Scientist: The target is transcription elongation factor Spt5 from Euryarchaeota: MGIYAVKTTASQETTVADMLADRDNPGVLSALVPSDVTAYVLVEAEDENAVDRAIDRIPHAHSMVEGQTSMQEVEHFLTPKPSVSGVNEGDVVEIISGPFKGEKARIKRIDESSEEVTVELHESTVPIPVTVRGDHIRVLDSEER

The starting minibinder is: SYYYYLVLNLGGKKITLKTKDKSLIMELFRLSKGMEPANLESEKGKEAKKFLKENYEEILSYLSEKNKKIFKDFIKKIN

Predicted complex (target, then binder):
């Protein structure tokens, strides 16, 4: 018995999970998809061979990550990072997901109840505030600014 | 917001749960090997049965009508 990670086509995670934990795939016991983890499914299975046989039969299931995943690592993947914990107004951040990925911005407002921040992009043309999830930003230190 | 999407094999039939409750999802995932017919009498199987019975109504609240029937039938079988 072990926990394995299976790489999938993005946005197909639940489809793959439904196919993996099926009686037609003996040795696959359960499949877990957190909503904020893209292109992976966590699988509890008898062994690696059970996972390999299952993914071979499933469109959008591409490969198994080598080695087992511990329950502690699973818990880490499932724990929402504190998306606005440790950020302050005026902090300089990099956007790490979404259409503005790679852009630097400054935090203008923090909404802890919704776990969102309103930022102004460092691009010079239009100072339009953009609201993003706190887990879509990374606070930059002084060396990265 | 976010969800945890879990597919469990219960005696050859699957159910799916979608919930924001991390604790419930983690325990169901951890206990899934105890839900296999061959393991129901093991220590993990006894723990799984206890957890499912103790959290019966909460688990039901996350299930579709089809999945509720599968879950109820499984609980009756393991009693």
């Amino acid at each position: 018995m072990g926990i394995y990670a299976v790489k999938t086509t993005a946005s197909q995670e639940t489809t793959v999970a439904d196919m993996l934990a099926d009686r037609d795939n003996p040795g696959v016991l359960s499949a877990l998809v957190p909503s904020d983890v893209t292109a992976y499914v966590l699988v509890e299975a008898e062994d690696e061979n059970a996972v390999d046989r299952a993914i071979d039969r499933i469109p959008h299931a591409h490969s198994m990550v080598e080695g087992q995943t511990s329950m502690q690592e699973v818990e880490h993947f499932l724990t929402p990072k504190p998306s606005v914990s440790g950020v302050n107004e005026g902090d300089v951040v990099e956007i790490i997901s979404g259409p503005f990925k790679g852009e630097k911005a400054r935090i203008k407002r923090i909404d802890e109840s919704s776990e969102e921040v309103t930022v102004e992009l460092h691009e010079s043309t239009v100072p339009i505030p953009v609201t993003v999830r706190g887990d879509h930003i990374r606070v930059l230190d002084s060396e990265e600014r | 917001s976010y969800y945890y999407y879990l597919v469990l094999n219960l005696g050859g039939k699957k159910i799916t749960l979608k919930t924001k409750d991390k604790s419930l999802i983690m325990e169901l995932f951890r206990l899934s090997k105890g839900m296999e017919p061959a393991n129901l009498e093991s220590e993990k199987g006894k723990e799984a049965k206890k957890f499912l019975k103790e959290n019966y109504e909460e688990i039901l609240s996350y299930l579709s009508e089809k999945n509720k029937k599968i879950f109820k039938d499984f609980i009756k079988k393991i009693n």

All structures and effects on binding here are computed predictions, not laboratory measurements.

Does the first candidate, K33F, hold the target more firmly than the starting design?

Colleague: Yes, it is predicted to bind more firmly. In the binder's first helix, Lys33 rests against target Met1. Phenylalanine keeps that contact and also reaches target Leu29, so a ring probably suits this hydrophobic patch better than a charged chain. This becomes the parent, the design that further changes build on.

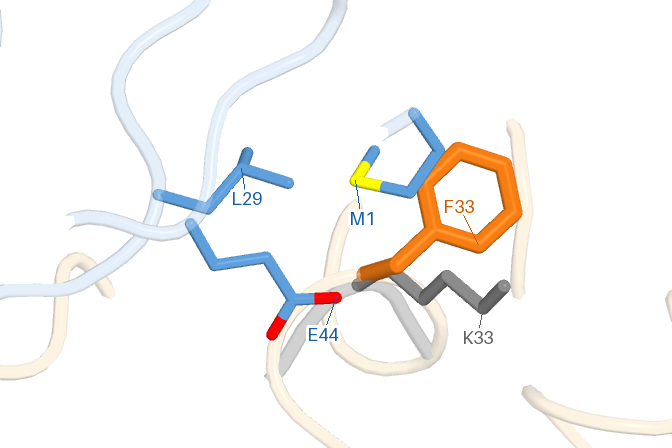
K33F near target Met1, Leu29 and Glu44, with the old side chain gray, the new one orange and target residues blue. Dashes in these pictures mark polar contacts in a single prediction; the text goes by what most predictions agree on, which may be fewer bonds.

Scientist: Y2F+L6Y+K14M: good idea or bad idea for binding?

Colleague: Bad idea; predicted binding drops sharply. In the parent, binder Tyr2 touches target Pro80, binder Leu6 meets target Leu32, and binder Lys14 forms a salt bridge with target Asp22. The candidate has no reliable placement, so crowding at position 6 and loss of the charge pair are only possible explanations.

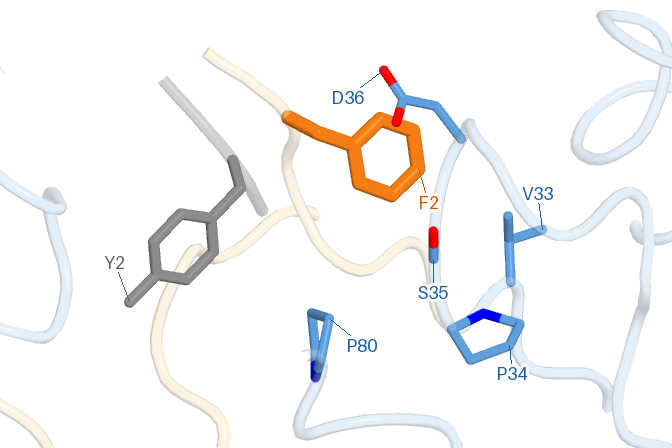
Y2F with target Val33, Pro34, Ser35, Asp36 and Pro80.

Scientist: In the model, does G12D tighten or loosen the complex?

Colleague: It tightens the modelled complex and is kept. Either residue in this binder loop only grazes target Arg23, but binder Asn9 gains a hydrogen bond to the target's Val28 backbone. Aspartate may adjust the loop or weakly attract the arginine.

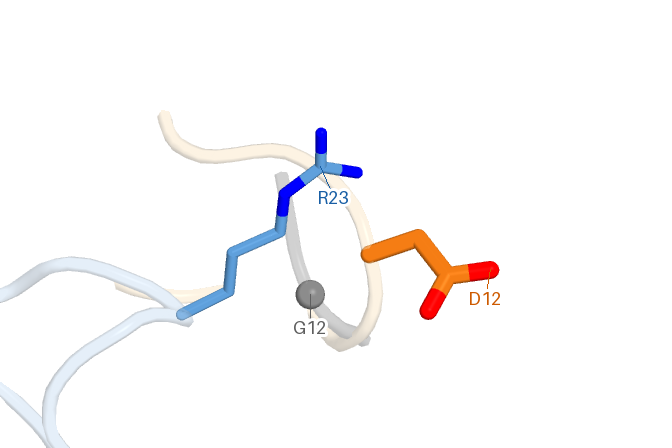
G12D beside target Arg23.

Scientist: Does R30E leave the target bound more firmly than the parent does?

Colleague: No, about as firmly in the prediction, so the parent stays. Both side chains lean on target Met71 from the binder's first helix, suggesting that charge matters little here. New contacts from binder Asn9 and Gly11 to target Arg23 bring no clear benefit.

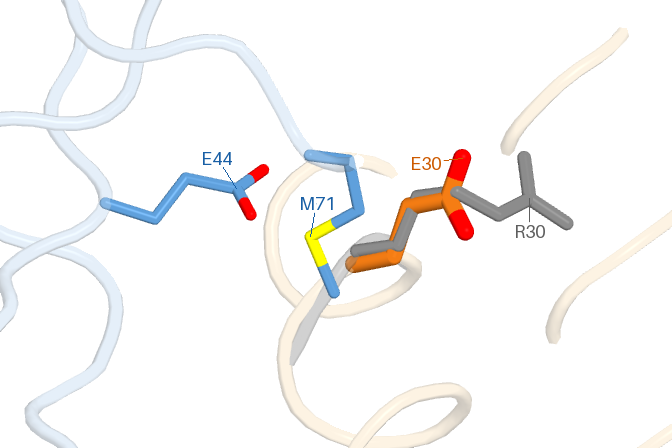
R30E with target Glu44 and Met71.

Scientist: Is Y5R a good or bad idea?

Colleague: A bad one, with a large fall in predicted affinity. Tyr5, on the binder's first strand, lies against target Thr14, Ala17, Asp18 and Val33, and hydrogen-bonds to Asp18. Arginine keeps the backbone pairing but loses Ala17 and Asp18, despite its complementary charge. Binder Val7 loses those two as well. The ring's shape seems to matter.

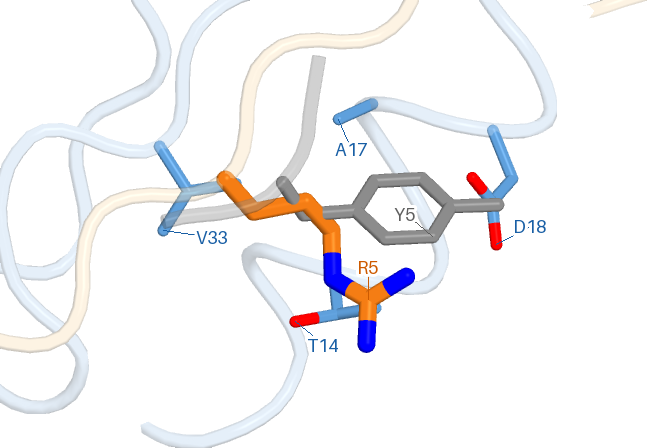
Y5R with target Thr14, Ala17, Asp18 and Val33.

Scientist: Does N9Q tighten or loosen things?

Colleague: It loosens the modelled complex greatly. Binder Asn9, on the first strand, bonds to the target backbone at Val28 and Leu29. Glutamine keeps both bonds and adds target Ala21, Asp22 and Arg23, while binder Tyr5 loses its packing against target Asp18. The contacts don't explain so large a drop.

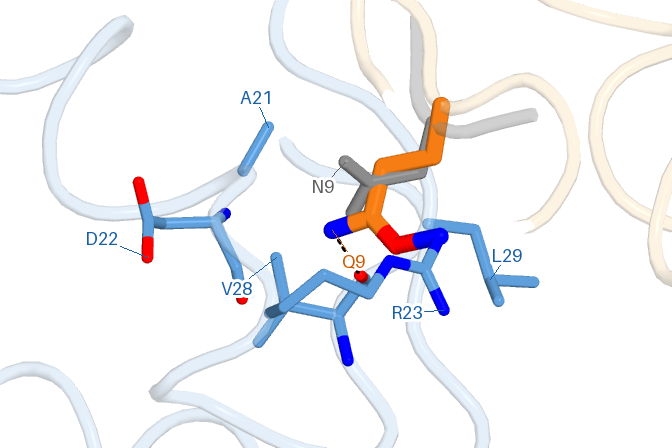
N9Q with target Ala21, Asp22, Arg23, Val28 and Leu29.

Scientist: Is the target held more firmly with Y2R+F29Y+R30V?

Colleague: No, far less firmly, by prediction. Phe29, in the binder's first helix, sits among target residues including Ile3, Leu32, Leu42, Val43 and Val74. Tyrosine loses the last three, perhaps because its hydroxyl is costly to bury. Binder Val30 scarcely reaches target Met71, while binder Arg2 gains a salt bridge to target Asp36. No single change can be blamed.

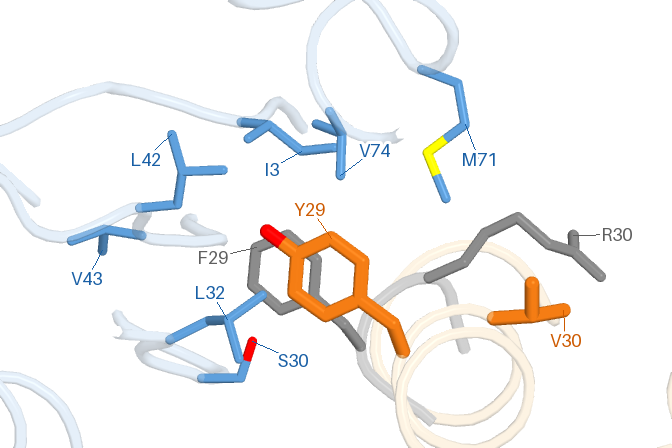
F29Y+R30V with target Ile3, Leu32, Leu42, Val43, Met71 and Val74.

Scientist: Y3L+Y4A+N39Y: good or bad for binding?

Colleague: Good; predicted affinity rises, and all three carry forward. On the binder's first strand, Leu3 pairs with the target's Ser35 backbone and touches Pro80, where the parent's Tyr3 has no lasting contact. Binder Ala4 trades tyrosine's contacts with target Pro34 and Leu78 for Leu32. In a binder loop, Tyr39 reaches target Met1 and hydrogen-bonds to Glu46, which asparagine does not. Better strand pairing, the new loop contact or both could be responsible.

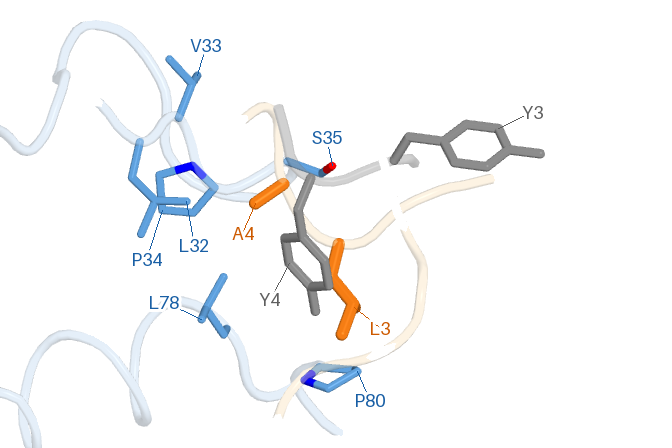
Y3L+Y4A with target Leu32, Pro34, Ser35, Leu78 and Pro80.

Scientist: Is the complex tighter or looser with K18I?

Colleague: Much looser in the model. Lys18, on the binder's second strand, has no persistent target contact, yet the candidate cannot be placed with confidence. Contacts don't account for this; the lysine may support the binder's own fold.

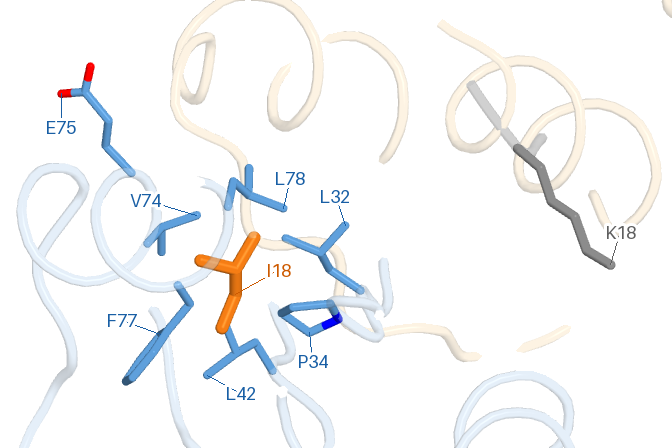
K18I laid onto the parent's pose, with target Leu32, Pro34, Leu42, Val74, Glu75, Phe77 and Leu78.

Scientist: Does K18I+E36G give a firmer hold than the parent?

Colleague: No, the predicted hold is far weaker. The binder's loop residue Glu36 touches target Leu29 in the parent, and again no dependable complex emerges. Since K18I does this alone, it is the likelier cause.

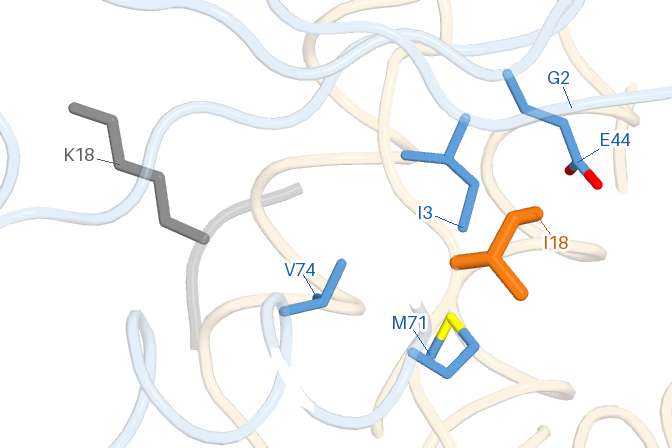
K18I in this candidate, laid onto the parent's pose, with target Gly2, Ile3, Glu44, Met71 and Val74.

Scientist: And T16S+E36G, good idea or bad?

Colleague: Good idea; computed affinity rises, making this the parent. Both positions lose contact: Ser16, on the binder's second strand, gives up threonine's faint touch on target Asp18, and binder Gly36 only brushes target Leu29. Meanwhile binder Asn9 gains contacts with target Ala21 and Asp22. Smaller residues may let the binder settle differently, though neither change is isolated.

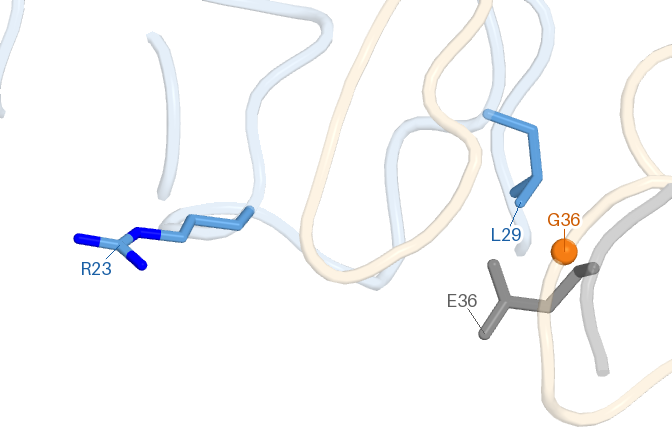
E36G with target Arg23 and Leu29.

Scientist: Does Y39V tighten or loosen the complex?

Colleague: It loosens the predicted complex. Binder Tyr39 now covers target Met1, Leu29 and Glu46, hydrogen-bonding to the last. Valine, shorter and without a hydroxyl, holds none of them, and binder Phe33 loses target Glu44. This suggests that tyrosine's reach contributes in its own right.

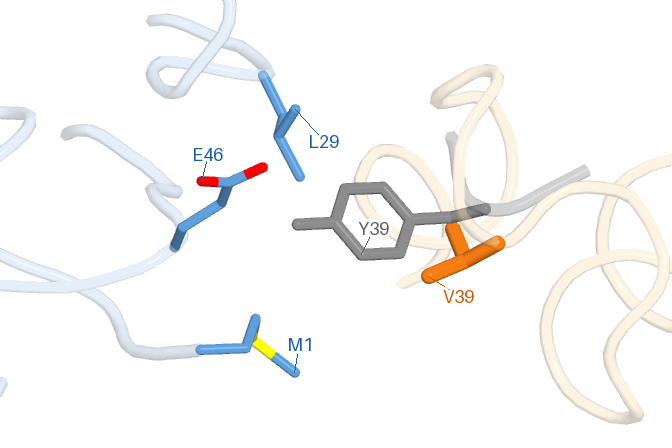
Y39V with target Met1, Leu29 and Glu46.

Scientist: Does L3M+A4L+Y5K bind the target more firmly?

Colleague: No, it is expected to bind much less firmly. Binder Met3 loses leucine's backbone bonds to target Ser35, and binder position 4 shifts from target Leu32 to Pro34 and Leu78. Binder Lys5 makes a salt bridge with target Asp18 but lacks tyrosine's packing there, while binder Lys22 loses its bridge to target Glu75. This echoes Y5R, although any of the three changes could contribute.

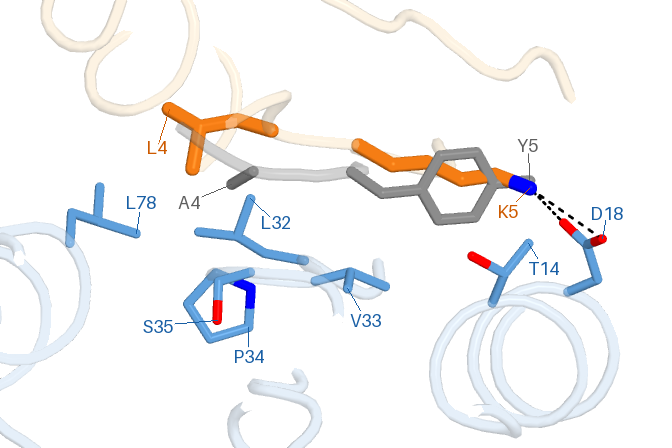
A4L+Y5K with target Thr14, Asp18, Leu32, Val33, Pro34 and Leu78.

Scientist: V7Y: good or bad idea?

Colleague: Bad; modelled binding falls steeply. Val7, on the binder's first strand, fits against Ala17, Asp18 and Ala21 of the target. Tyrosine loses Ala21, and the neighboring binder Tyr5 loses its hydrogen bond to target Asp18 and its packing against Asp18 and Val33. A second ring probably crowds the first.

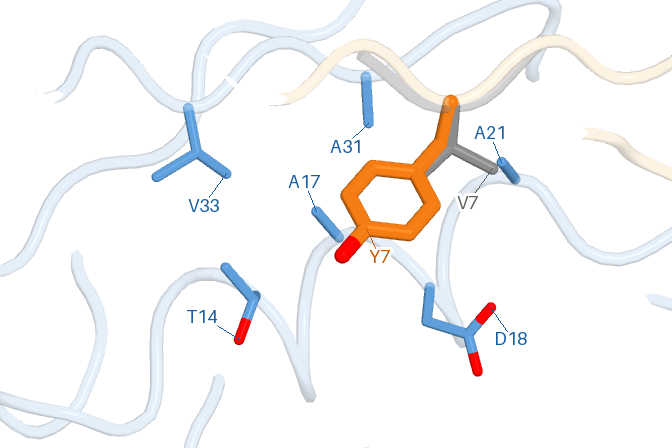
V7Y with target Thr14, Ala17, Asp18, Ala21, Ala31 and Val33.

Scientist: In the model, does F29D+S32G tighten or loosen the complex?

Colleague: It loosens the modelled complex by a wide margin. Binder Asp29 exchanges phenylalanine's broad hydrophobic contact for a hydrogen bond to target Ser30, and puts a negative charge near target Glu44. Binder Gly32 loses serine's hydrogen bonds to those same residues. Both helix changes plausibly hurt, but their shares are unknown.

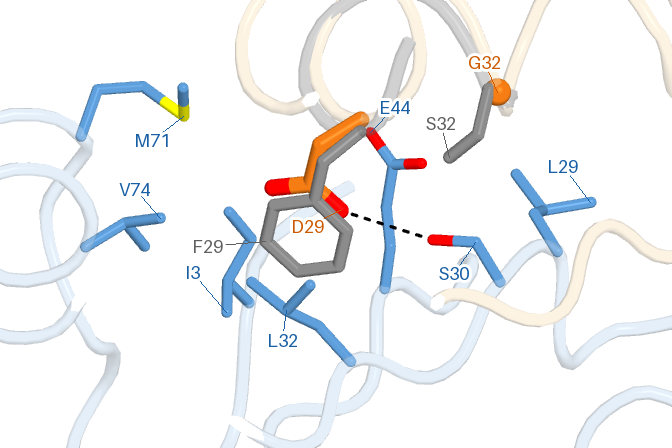
F29D+S32G with target Ile3, Ser30, Leu32, Glu44, Met71 and Val74.

Scientist: Does K22L+F33L hold the target more firmly than the parent?

Colleague: No, about as firmly by prediction, so it is not kept. In the binder's first helix, Leu22 still touches target Leu78 but lacks lysine's salt bridge to Glu75 and hydrogen bond to Thr79. Binder Leu33 loses target Met1 and Glu44. New contacts may compensate: binder Met26 meets target Val74, and binder Phe29 meets target Ala31.

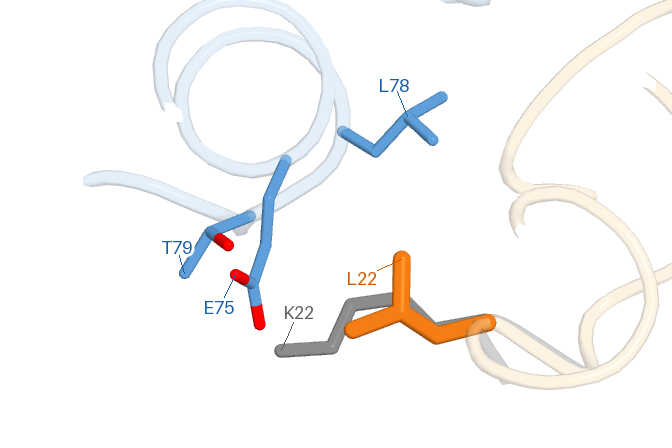
K22L with target Glu75, Leu78 and Thr79.

Scientist: Which design comes out best overall?

Colleague: The one carrying Y3L+Y4A+G12D+T16S+K33F+E36G+N39Y. It is predicted to bind far better than the start, with a confidently modelled interface.

Its sequence is: SYLAYLVLNLGDKKISLKTKDKSLIMELFRLSFGMGPAYLESEKGKEAKKFLKENYEEILSYLSEKNKKIFKDFIKKIN

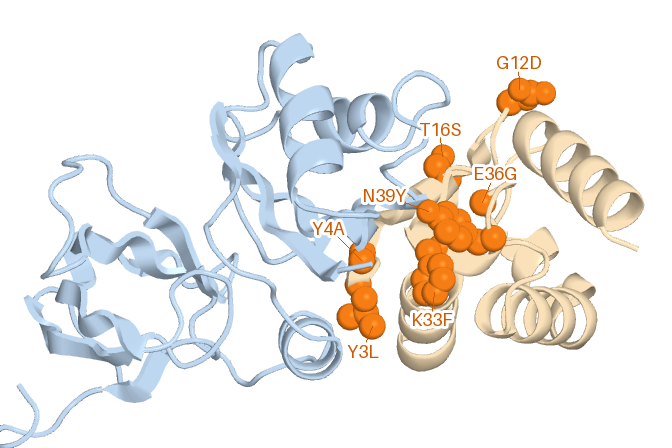
The final complex, with the target pale blue, the binder pale orange and side chains that differ from the start as orange spheres.

Scientist: What does this target want from a binder?

Colleague: The predictions favor a strand whose positions 3, 5, 7 and 9 pair with the target backbone at Ser35, Val33, Ala31 and Leu29. Along it they prefer tyrosine at 5, compact valine at 7 and asparagine at 9. Leucine at 3 and alanine at 4 are favored as part of a combination.

On the binder's helix, they favor Phe29 against the hydrophobic patch around target Leu32 and Leu42, with binder Ser32 hydrogen-bonding alongside. Aromatic residues at binder positions 33 and 39 cover target Met1, although Phe33 and Lys22 can be replaced together by leucines at little predicted cost. Position 30 tolerates either charge, and aspartate suits position 12.

They disfavor a positive charge at binder position 5, a bulky ring at 7, glutamine at 9, valine at 39 and probably added polarity at 29. They also disfavor isoleucine at 18, even though the lysine there has no steady hold on the target.